# Mutating a nanobody against an Enterobacterales adhesin

The target, an adhesin from Enterobacterales: MLAGIILPGKKVPNVSTGIISESVAFSTKQLDKKFKHAADFDVTTTRKNGDTIAEYQTAIKSHLDNKTTYEHGTYLLVPESKVFFNPQTNNVVVVDKSGNFVSGWKLDPQTKQYENFINNGTLR

The starting binder, a 125-residue nanobody: QVQLVESGGGSVQAGGSLRLSCAASGSISGNFVFGWFRQAPGKEREGVAALMSDVGFKYYANSVKGRFTVSLDNAKNTVYLQMNSLKPEDTALYYCAARYPKGFYFFNPEAYDYWGQGTQVTVSA

Computed backbone of the complex, before any changes:
């Protein structure tokens, strides 16, 4: 352990092939459904059309591929999901077991839910 | 191997300030998560502040937010805990800890691989 050996449950940031968004499937239907969160990802228009949905998808991909975004925890409402959290923006993106985009939003760091997510890996 | 040595502890009256230092040495290349923990007599060790060195992300216990600041001097491989507006309830043995990044889990002591010996902070009323 202490000699620089990495054990299960202790992690060095993965150096992957490492474009997370390439392993995530996006559906226009799901992006449409979740567009209410687009402002959290700096998509500032409230108009929803093909162009702004594409902008939202691009913003989600940018979050997923950001060097400061880390896989951390799971979203309780989606079994075996992965959560991709960026500590600089407080944004999360949730991807289901099959690799589909589910949702994303900005966490409020003043809440107990944020504390539990950070320290225990459970997003509710 | 990483070695951590804390310094800067001492006695101060309530309202005062102290700056703790944690000098890191050894095999410290790459990114680390540094944590400050404290333990008062008869209490469990608790997380105080943490810093992810690669992104500069800082995380604080609610009891110290706005009063304590964690920072890193990369040139000196030294992590600091600036403690302002100290209260008697801040009295504790303060520990520096380090680990490789894996998720966030900042205040789980079991997640940390390397620990200092601690430095005492005593805040009198």
């Amino acid at each position: 352990m202490l000699a620089g050996i990495i054990l299960p449950g202790k992690k060095v940031p993965n150096v992957s092939t490492g474009i997370i968004s390439e392993s995530v499937a996006f559906s226009t239907k799901q992006l449409d459904k979740k567009f209410k969160h687009a402002a959290d990802f700096d998509v500032t228009t409230t108009r929803k059309n093909g162009d702004t949905i594409a902008e939202y998808q691009t913003a989600i991909k940018s979050h997923l591929d950001n060097k400061t975004t880390y896989e951390h925890g799971t979203y309780l409402l989606v079994p075996e999901s992965k959560v991709f959290f960026n500590p600089q923006t407080n944004n999360v993106v949730v991807v289901d077991k099959s690799g589909n985009f589910v949702s994303g939003w900005k966490l409020d760091p003043q809440t107990k839910q944020y504390e539990n997510f950070i320290n225990n890996g459970t997003l509710r | 191997q990483v070695q951590l040595v804390e310094s800067g502890g001492g006695s101060v009256q309530a309202g005062g300030s102290l700056r703790l230092s944690c000098a890191a040495s050894g095999s410290i290349s790459g990114n680390f998560v540094f944590g400050w923990f404290r333990q008062a007599p008869g209490k469990e060790r608790e997380g105080v502040a943490a810093l992810m060195s690669d992104v500069g992300f800082k995380y604080y216990a609610n009891s110290v937010k706005g009063r304590f600041t964690v920072s890193l001097d990369n040139a000196k491989n030294t992590v600091y805990l600036q403690m302002n507006s100290l209260k008697p309830e801040d009295t504790a043995l303060y520990y520096c800890a380090a680990r490789y990044p894996k998720g966030f889990y900042f205040f789980n002591p079991e997640a940390y691989d390397y620990w200092g010996q601690g430095t005492q902070v005593t805040v009198s009323a």

Numbering runs sequentially along each chain, without an antibody scheme. The site spans the target's strand residues Y70, H72 and F85, nearby loop residues T68 and P87, and a helix bearing Y114, I118 and N119. The nanobody meets it with CDR2 (M52, D54, V55, F57, Y59) and CDR3 (F104 to F107).

Each candidate is made from, and compared with, the best design so far, called the parent sequence. All structures and outcomes here come from computation, not from experiment.

1. Carrying Y105K in CDR3, the nanobody probably binds no differently from the parent sequence. The tyrosine lies against target H72 and N119 to G121 and makes a backbone hydrogen bond with I118. Lysine keeps only N120, but the pose shifts and binder V55 reaches target Q88, which may compensate.

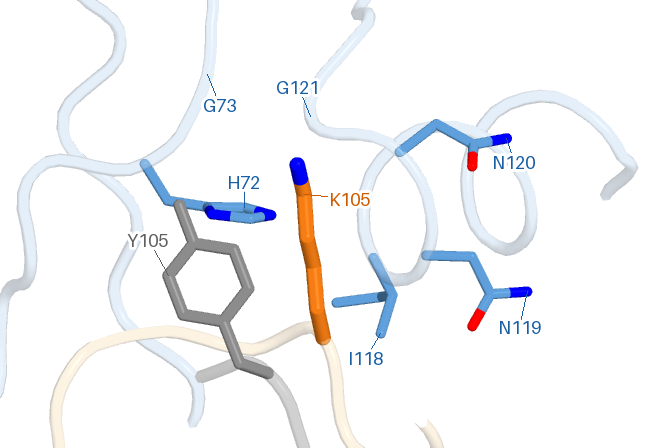
Y105K, with the old side chain in gray, the new in orange, and target residues including H72 and I118 to G121 in blue. Dashes in these pictures mark polar contacts in a single prediction; the description keeps to bonds found in a majority of the models.

2. Set against the parent sequence, the Y59F variant is predicted to bind less well. This CDR2 tyrosine rests on target Y114 and I118 and hydrogen-bonds to N119. Phenylalanine lacks only the hydroxyl, yet the binder can no longer be placed reliably, suggesting that the hydrogen bond matters.

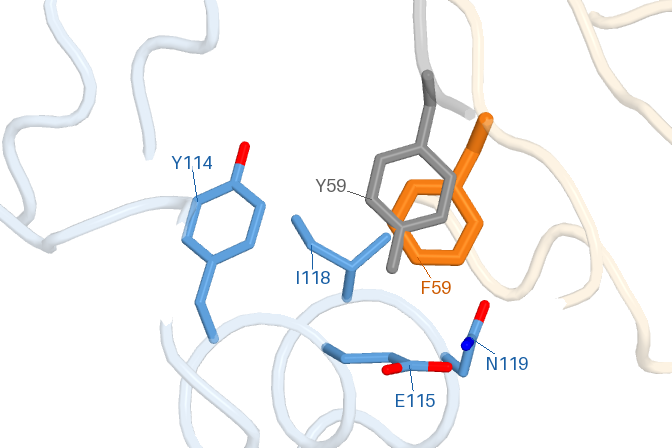
Y59F beside target Y114, E115, I118 and N119.

3. With Y100F and G103K in CDR3, predicted affinity decreases. Originally Y100 grazes target K11 and V12, and G103 grazes H72; the variant has no dependable pose. Lysine might crowd a spot suited to glycine, but this candidate cannot separate the mutations.

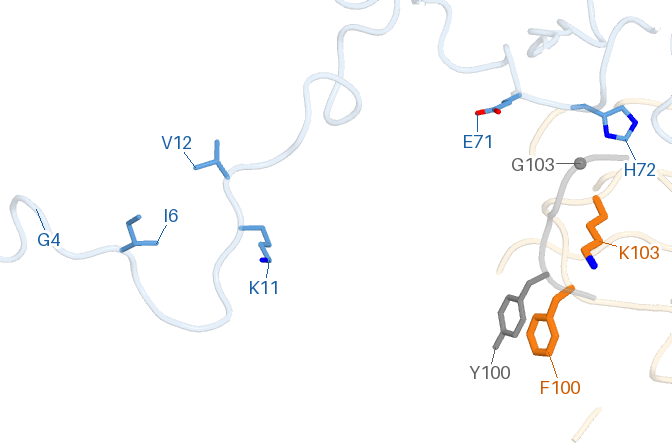
Y100F and G103K with target residues including K11, V12 and H72.

4. With Y100Q in place, modelled binding is about the same as for the parent sequence. Glutamine makes no lasting contact, so the tyrosine's slight brush with target K11 and V12 appears dispensable.

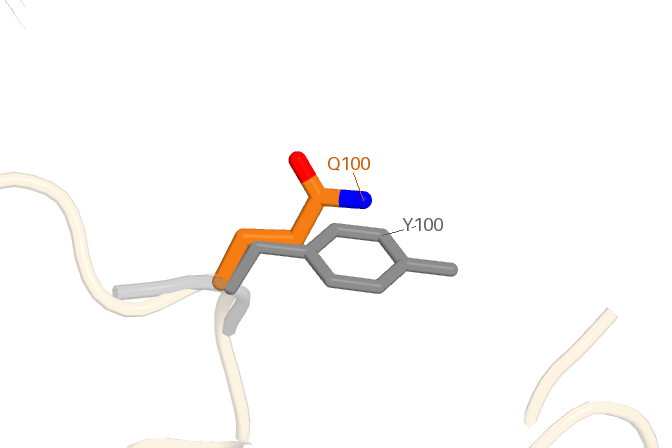
Y100Q, with the old binder laid onto the new pose and no target residue close enough to draw.

5. In the K102L variant, the binder's predicted hold is unchanged. This CDR3 lysine skims target P8 and G9, while leucine skims K10, probably burying too little surface to profit from being hydrophobic.

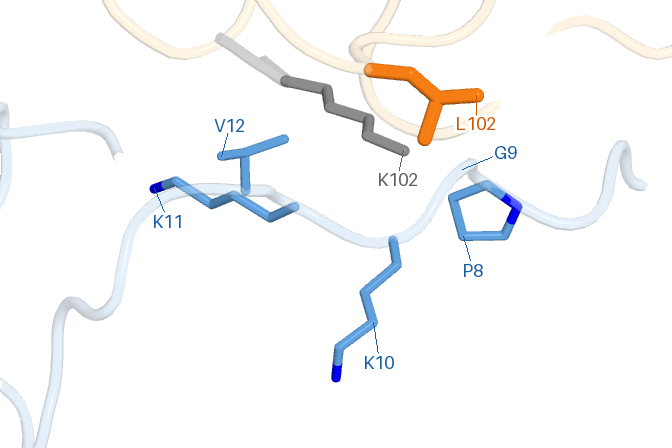
K102L near target P8 to V12.

6. The binder with F104Y and Y112G should bind less avidly than the parent sequence. Its F104 nestles among target Y70, H72, F85 and P87, while Y112, also in CDR3, has no steady partner. The variant's placement is uncertain. Burying a hydroxyl could be costly, or glycine could loosen the loop.

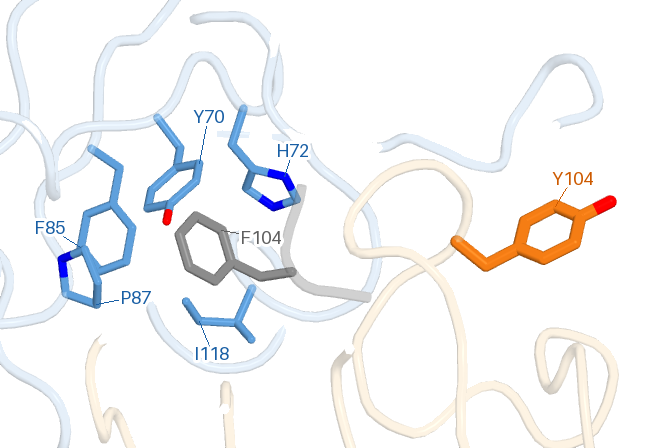
F104Y laid onto the earlier pose, among target Y70, H72, F85, P87 and I118.

7. Carrying Y100F alone, the nanobody probably binds as well as the parent sequence, though its faint contact with target K11 and V12 fades. That points to G103K, alone or in combination, as the trouble in candidate 3.

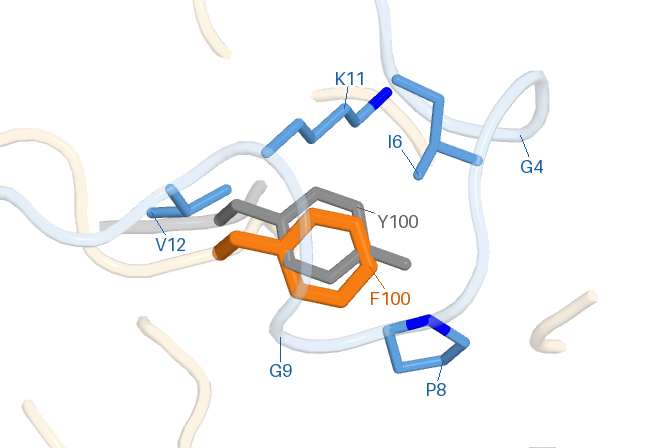
Y100F near target residues including I6, K11 and V12.

8. The D113S variant is indistinguishable from the parent sequence in computed binding. Neither aspartate nor serine at this CDR3 position engages the target consistently, so the charge seems to contribute little.

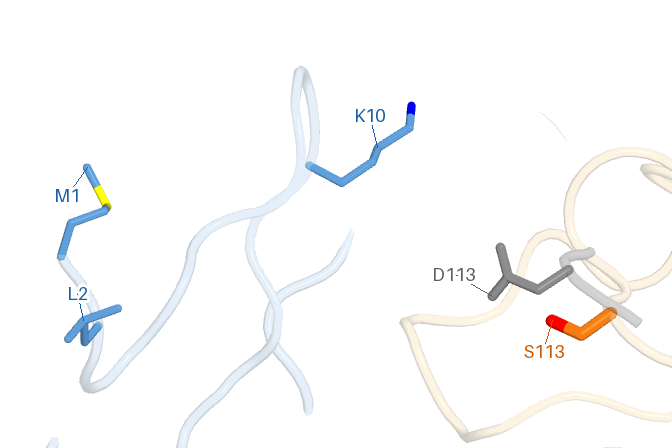
D113S with target M1, L2 and K10.

9. Pairing F106K with D113S lowers predicted affinity. Binder F106 leans on target I118 and hydrogen-bonds to N119 through its backbone, whereas the variant finds no convincing pose. Since D113S alone is neutral, the likely cause is a charged lysine replacing a ring beside hydrophobic I118.

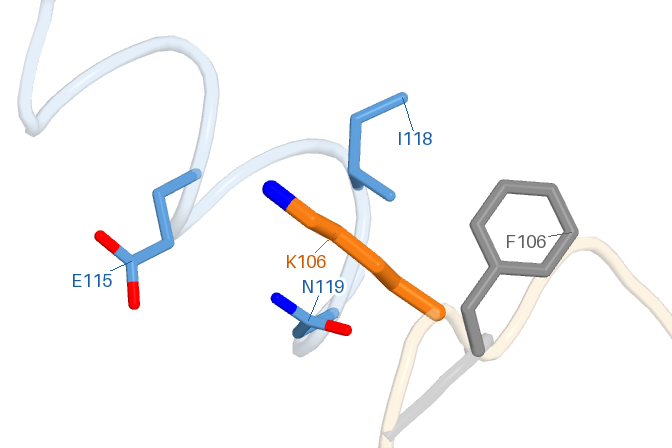
F106K laid onto the earlier pose, beside target E115, I118 and N119.

10. With K102Q in place, expected binding stays about the same. Glutamine settles against target K11, where lysine only brushed P8 and G9, but this peripheral contact brings no evident gain. The starting design remains the parent sequence.

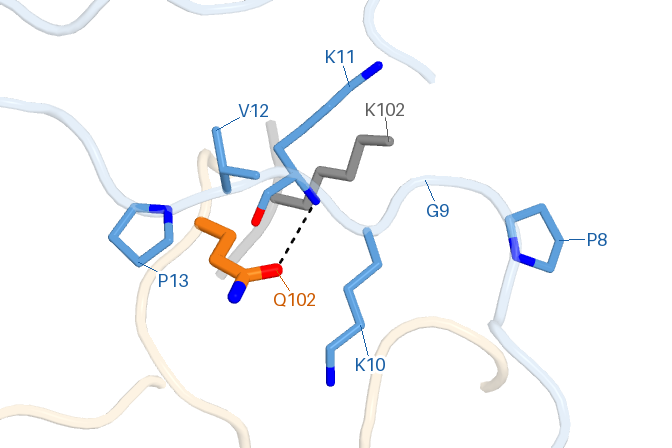
K102Q alongside target P8 to P13.

11. In the F104L variant, the binder's predicted hold is stronger, and this becomes the parent sequence. Leucine keeps target H72 and F85, including the backbone hydrogen bond to H72, and trades Y70 and P87 for I118. The pose shifts, bringing binder V55 against target Q88. A smaller, branched hydrophobe may fit better between the strands and the helix.

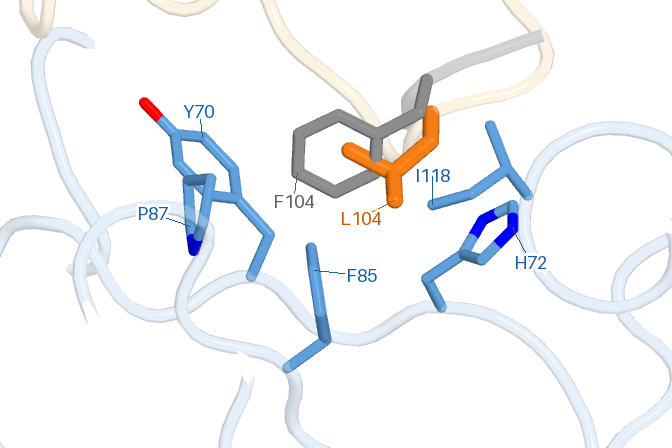
F104L among target Y70, H72, F85, P87 and I118.

12. The binder with L104H should bind far less avidly than its new parent sequence. Leucine's fit against target H72, F85 and I118 gives way to an unresolved pose. A polar imidazole probably suits this largely hydrophobic patch poorly.

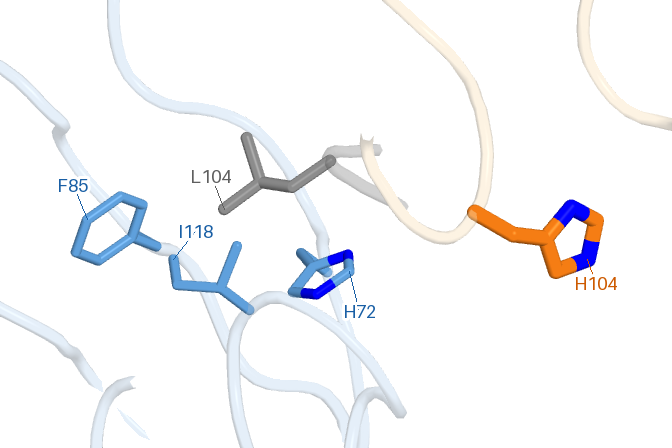
L104H laid onto the earlier pose, with target H72, F85 and I118.

13. Carrying L104Y, the nanobody is probably a far weaker binder. No trustworthy arrangement replaces leucine's contacts with target H72, F85 and I118. Like histidine, tyrosine brings a rigid ring and a polar group, and since phenylalanine is tolerated here, polarity may be the larger problem.

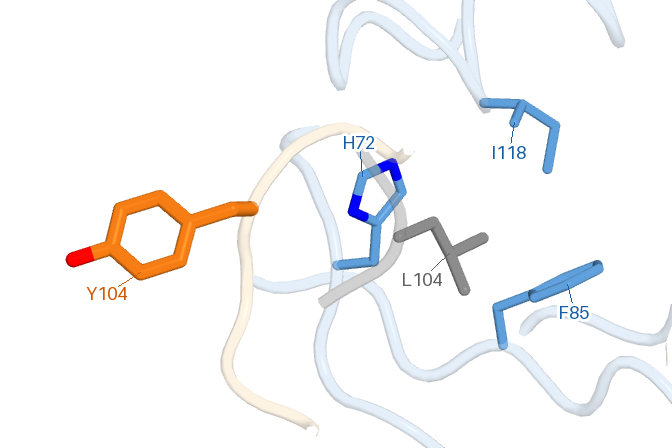
L104Y laid onto the earlier pose, with target H72, F85 and I118.

14. Set against the parent sequence, the variant with M52F and Y100E shows superior computed binding, and both mutations are kept. Methionine touches target Y70 and P87, phenylalanine only Y70, and position 100 has no stable contact before or after. In the shifted pose, binder F57 gains target F85 and I118, and the G103 backbone hydrogen-bonds to Y70. Binder D54 loses its bond to Y70, and V55 leaves Q88. Aromatic packing at 52 is a plausible cause, though neither mutation is tested alone.

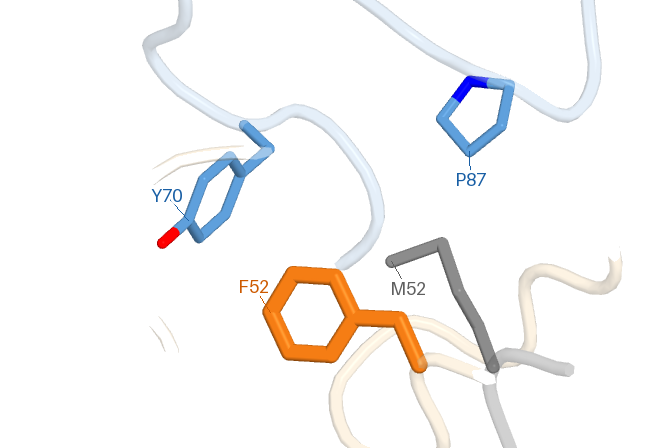
M52F beside target Y70 and P87.

15. With Y105E, predicted affinity drops sharply. The tyrosine covers target H72, N120 and G121 and pairs its backbone with that of I118; with glutamate, no reliable pose emerges. Lysine was tolerated in an earlier parent sequence, so the negative charge, or a greater reliance on the ring in this pose, may be responsible.

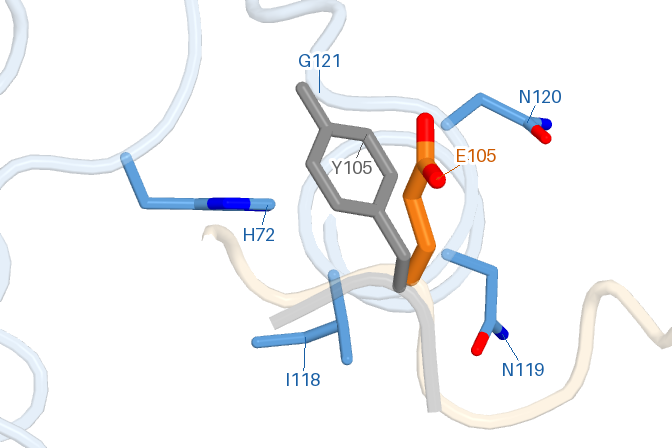
Y105E laid onto the earlier pose, with target H72 and I118 to G121.

16. With V55I in place, modelled binding is far stronger, and the mutation joins the parent sequence. Valine only grazes target T68, Y70, P87 and Q88. Isoleucine sits firmly against T68, Y70 and P87, and the backbones of binder I55 and G56 hydrogen-bond to Q88. One extra carbon seems to fill a gap and seat CDR2.

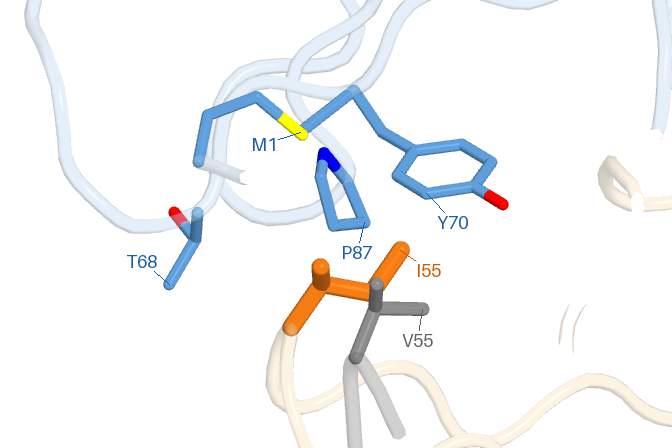
V55I with target M1, T68, Y70 and P87.

17. In the variant with G56D and R99W, the predicted hold is unchanged, and neither mutation is kept. Aspartate preserves the backbone bond to target Q88, while CDR3 position 99 still has no regular partner. Binder N62 gains a hydrogen bond to target E115 without apparent net benefit.

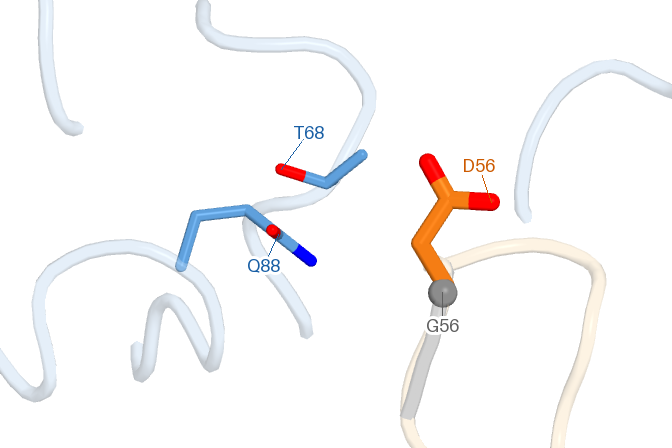
G56D near target T68 and Q88, with the old binder laid onto the new pose.

18. The binder with F107L should bind less avidly than the parent sequence. Both residues touch target N119 and bond to it through the backbone, so local contacts do not explain the result. The pose shifts, however, and binder G56 loses its bond to target Q88, which may contribute.

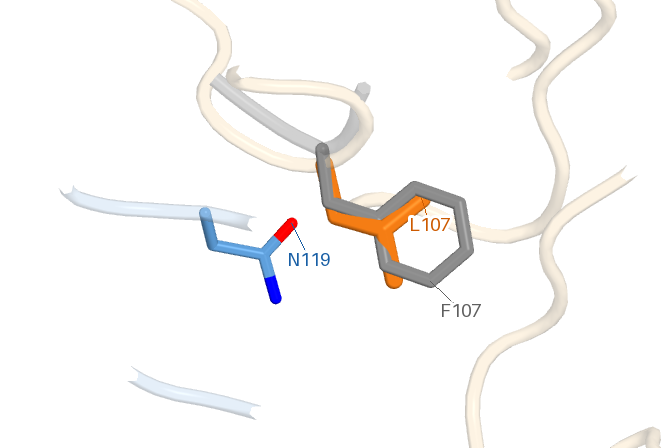
F107L beside target N119.

The best design is candidate 16, which carries M52F, V55I, Y100E and F104L and is predicted to bind far better than the start, with a confidently modelled interface.

Its sequence: QVQLVESGGGSVQAGGSLRLSCAASGSISGNFVFGWFRQAPGKEREGVAALFSDIGFKYYANSVKGRFTVSLDNAKNTVYLQMNSLKPEDTALYYCAAREPKGLYFFNPEAYDYWGQGTQVTVSA

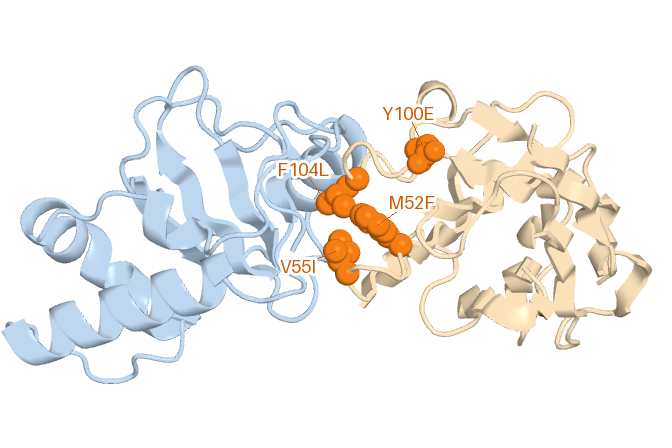
The whole final complex, with the target pale blue, the binder pale orange, and side chains that differ from the start as orange spheres.

For this target, the predictions favor closely fitted hydrophobic side chains backed by backbone hydrogen bonds. In CDR2, that means isoleucine at 55 against target T68, Y70 and P87, and tyrosine at 59 with its hydroxyl available to N119. The best design also has phenylalanines at 52, against target Y70, and at 57, against F85, P87 and I118.

In CDR3, they favor leucine at 104, amid target Y70, H72, F85 and I118, with glycine retained at 103 and aromatic residues at 105 to 107, whose backbones bond to the target helix. They argue against polar rings at 104, glutamate at 105, leucine at 107 and, less certainly, lysine at 103 or 106. Single mutations at the binder's outlying positions 100, 102 and 113 make little predicted difference.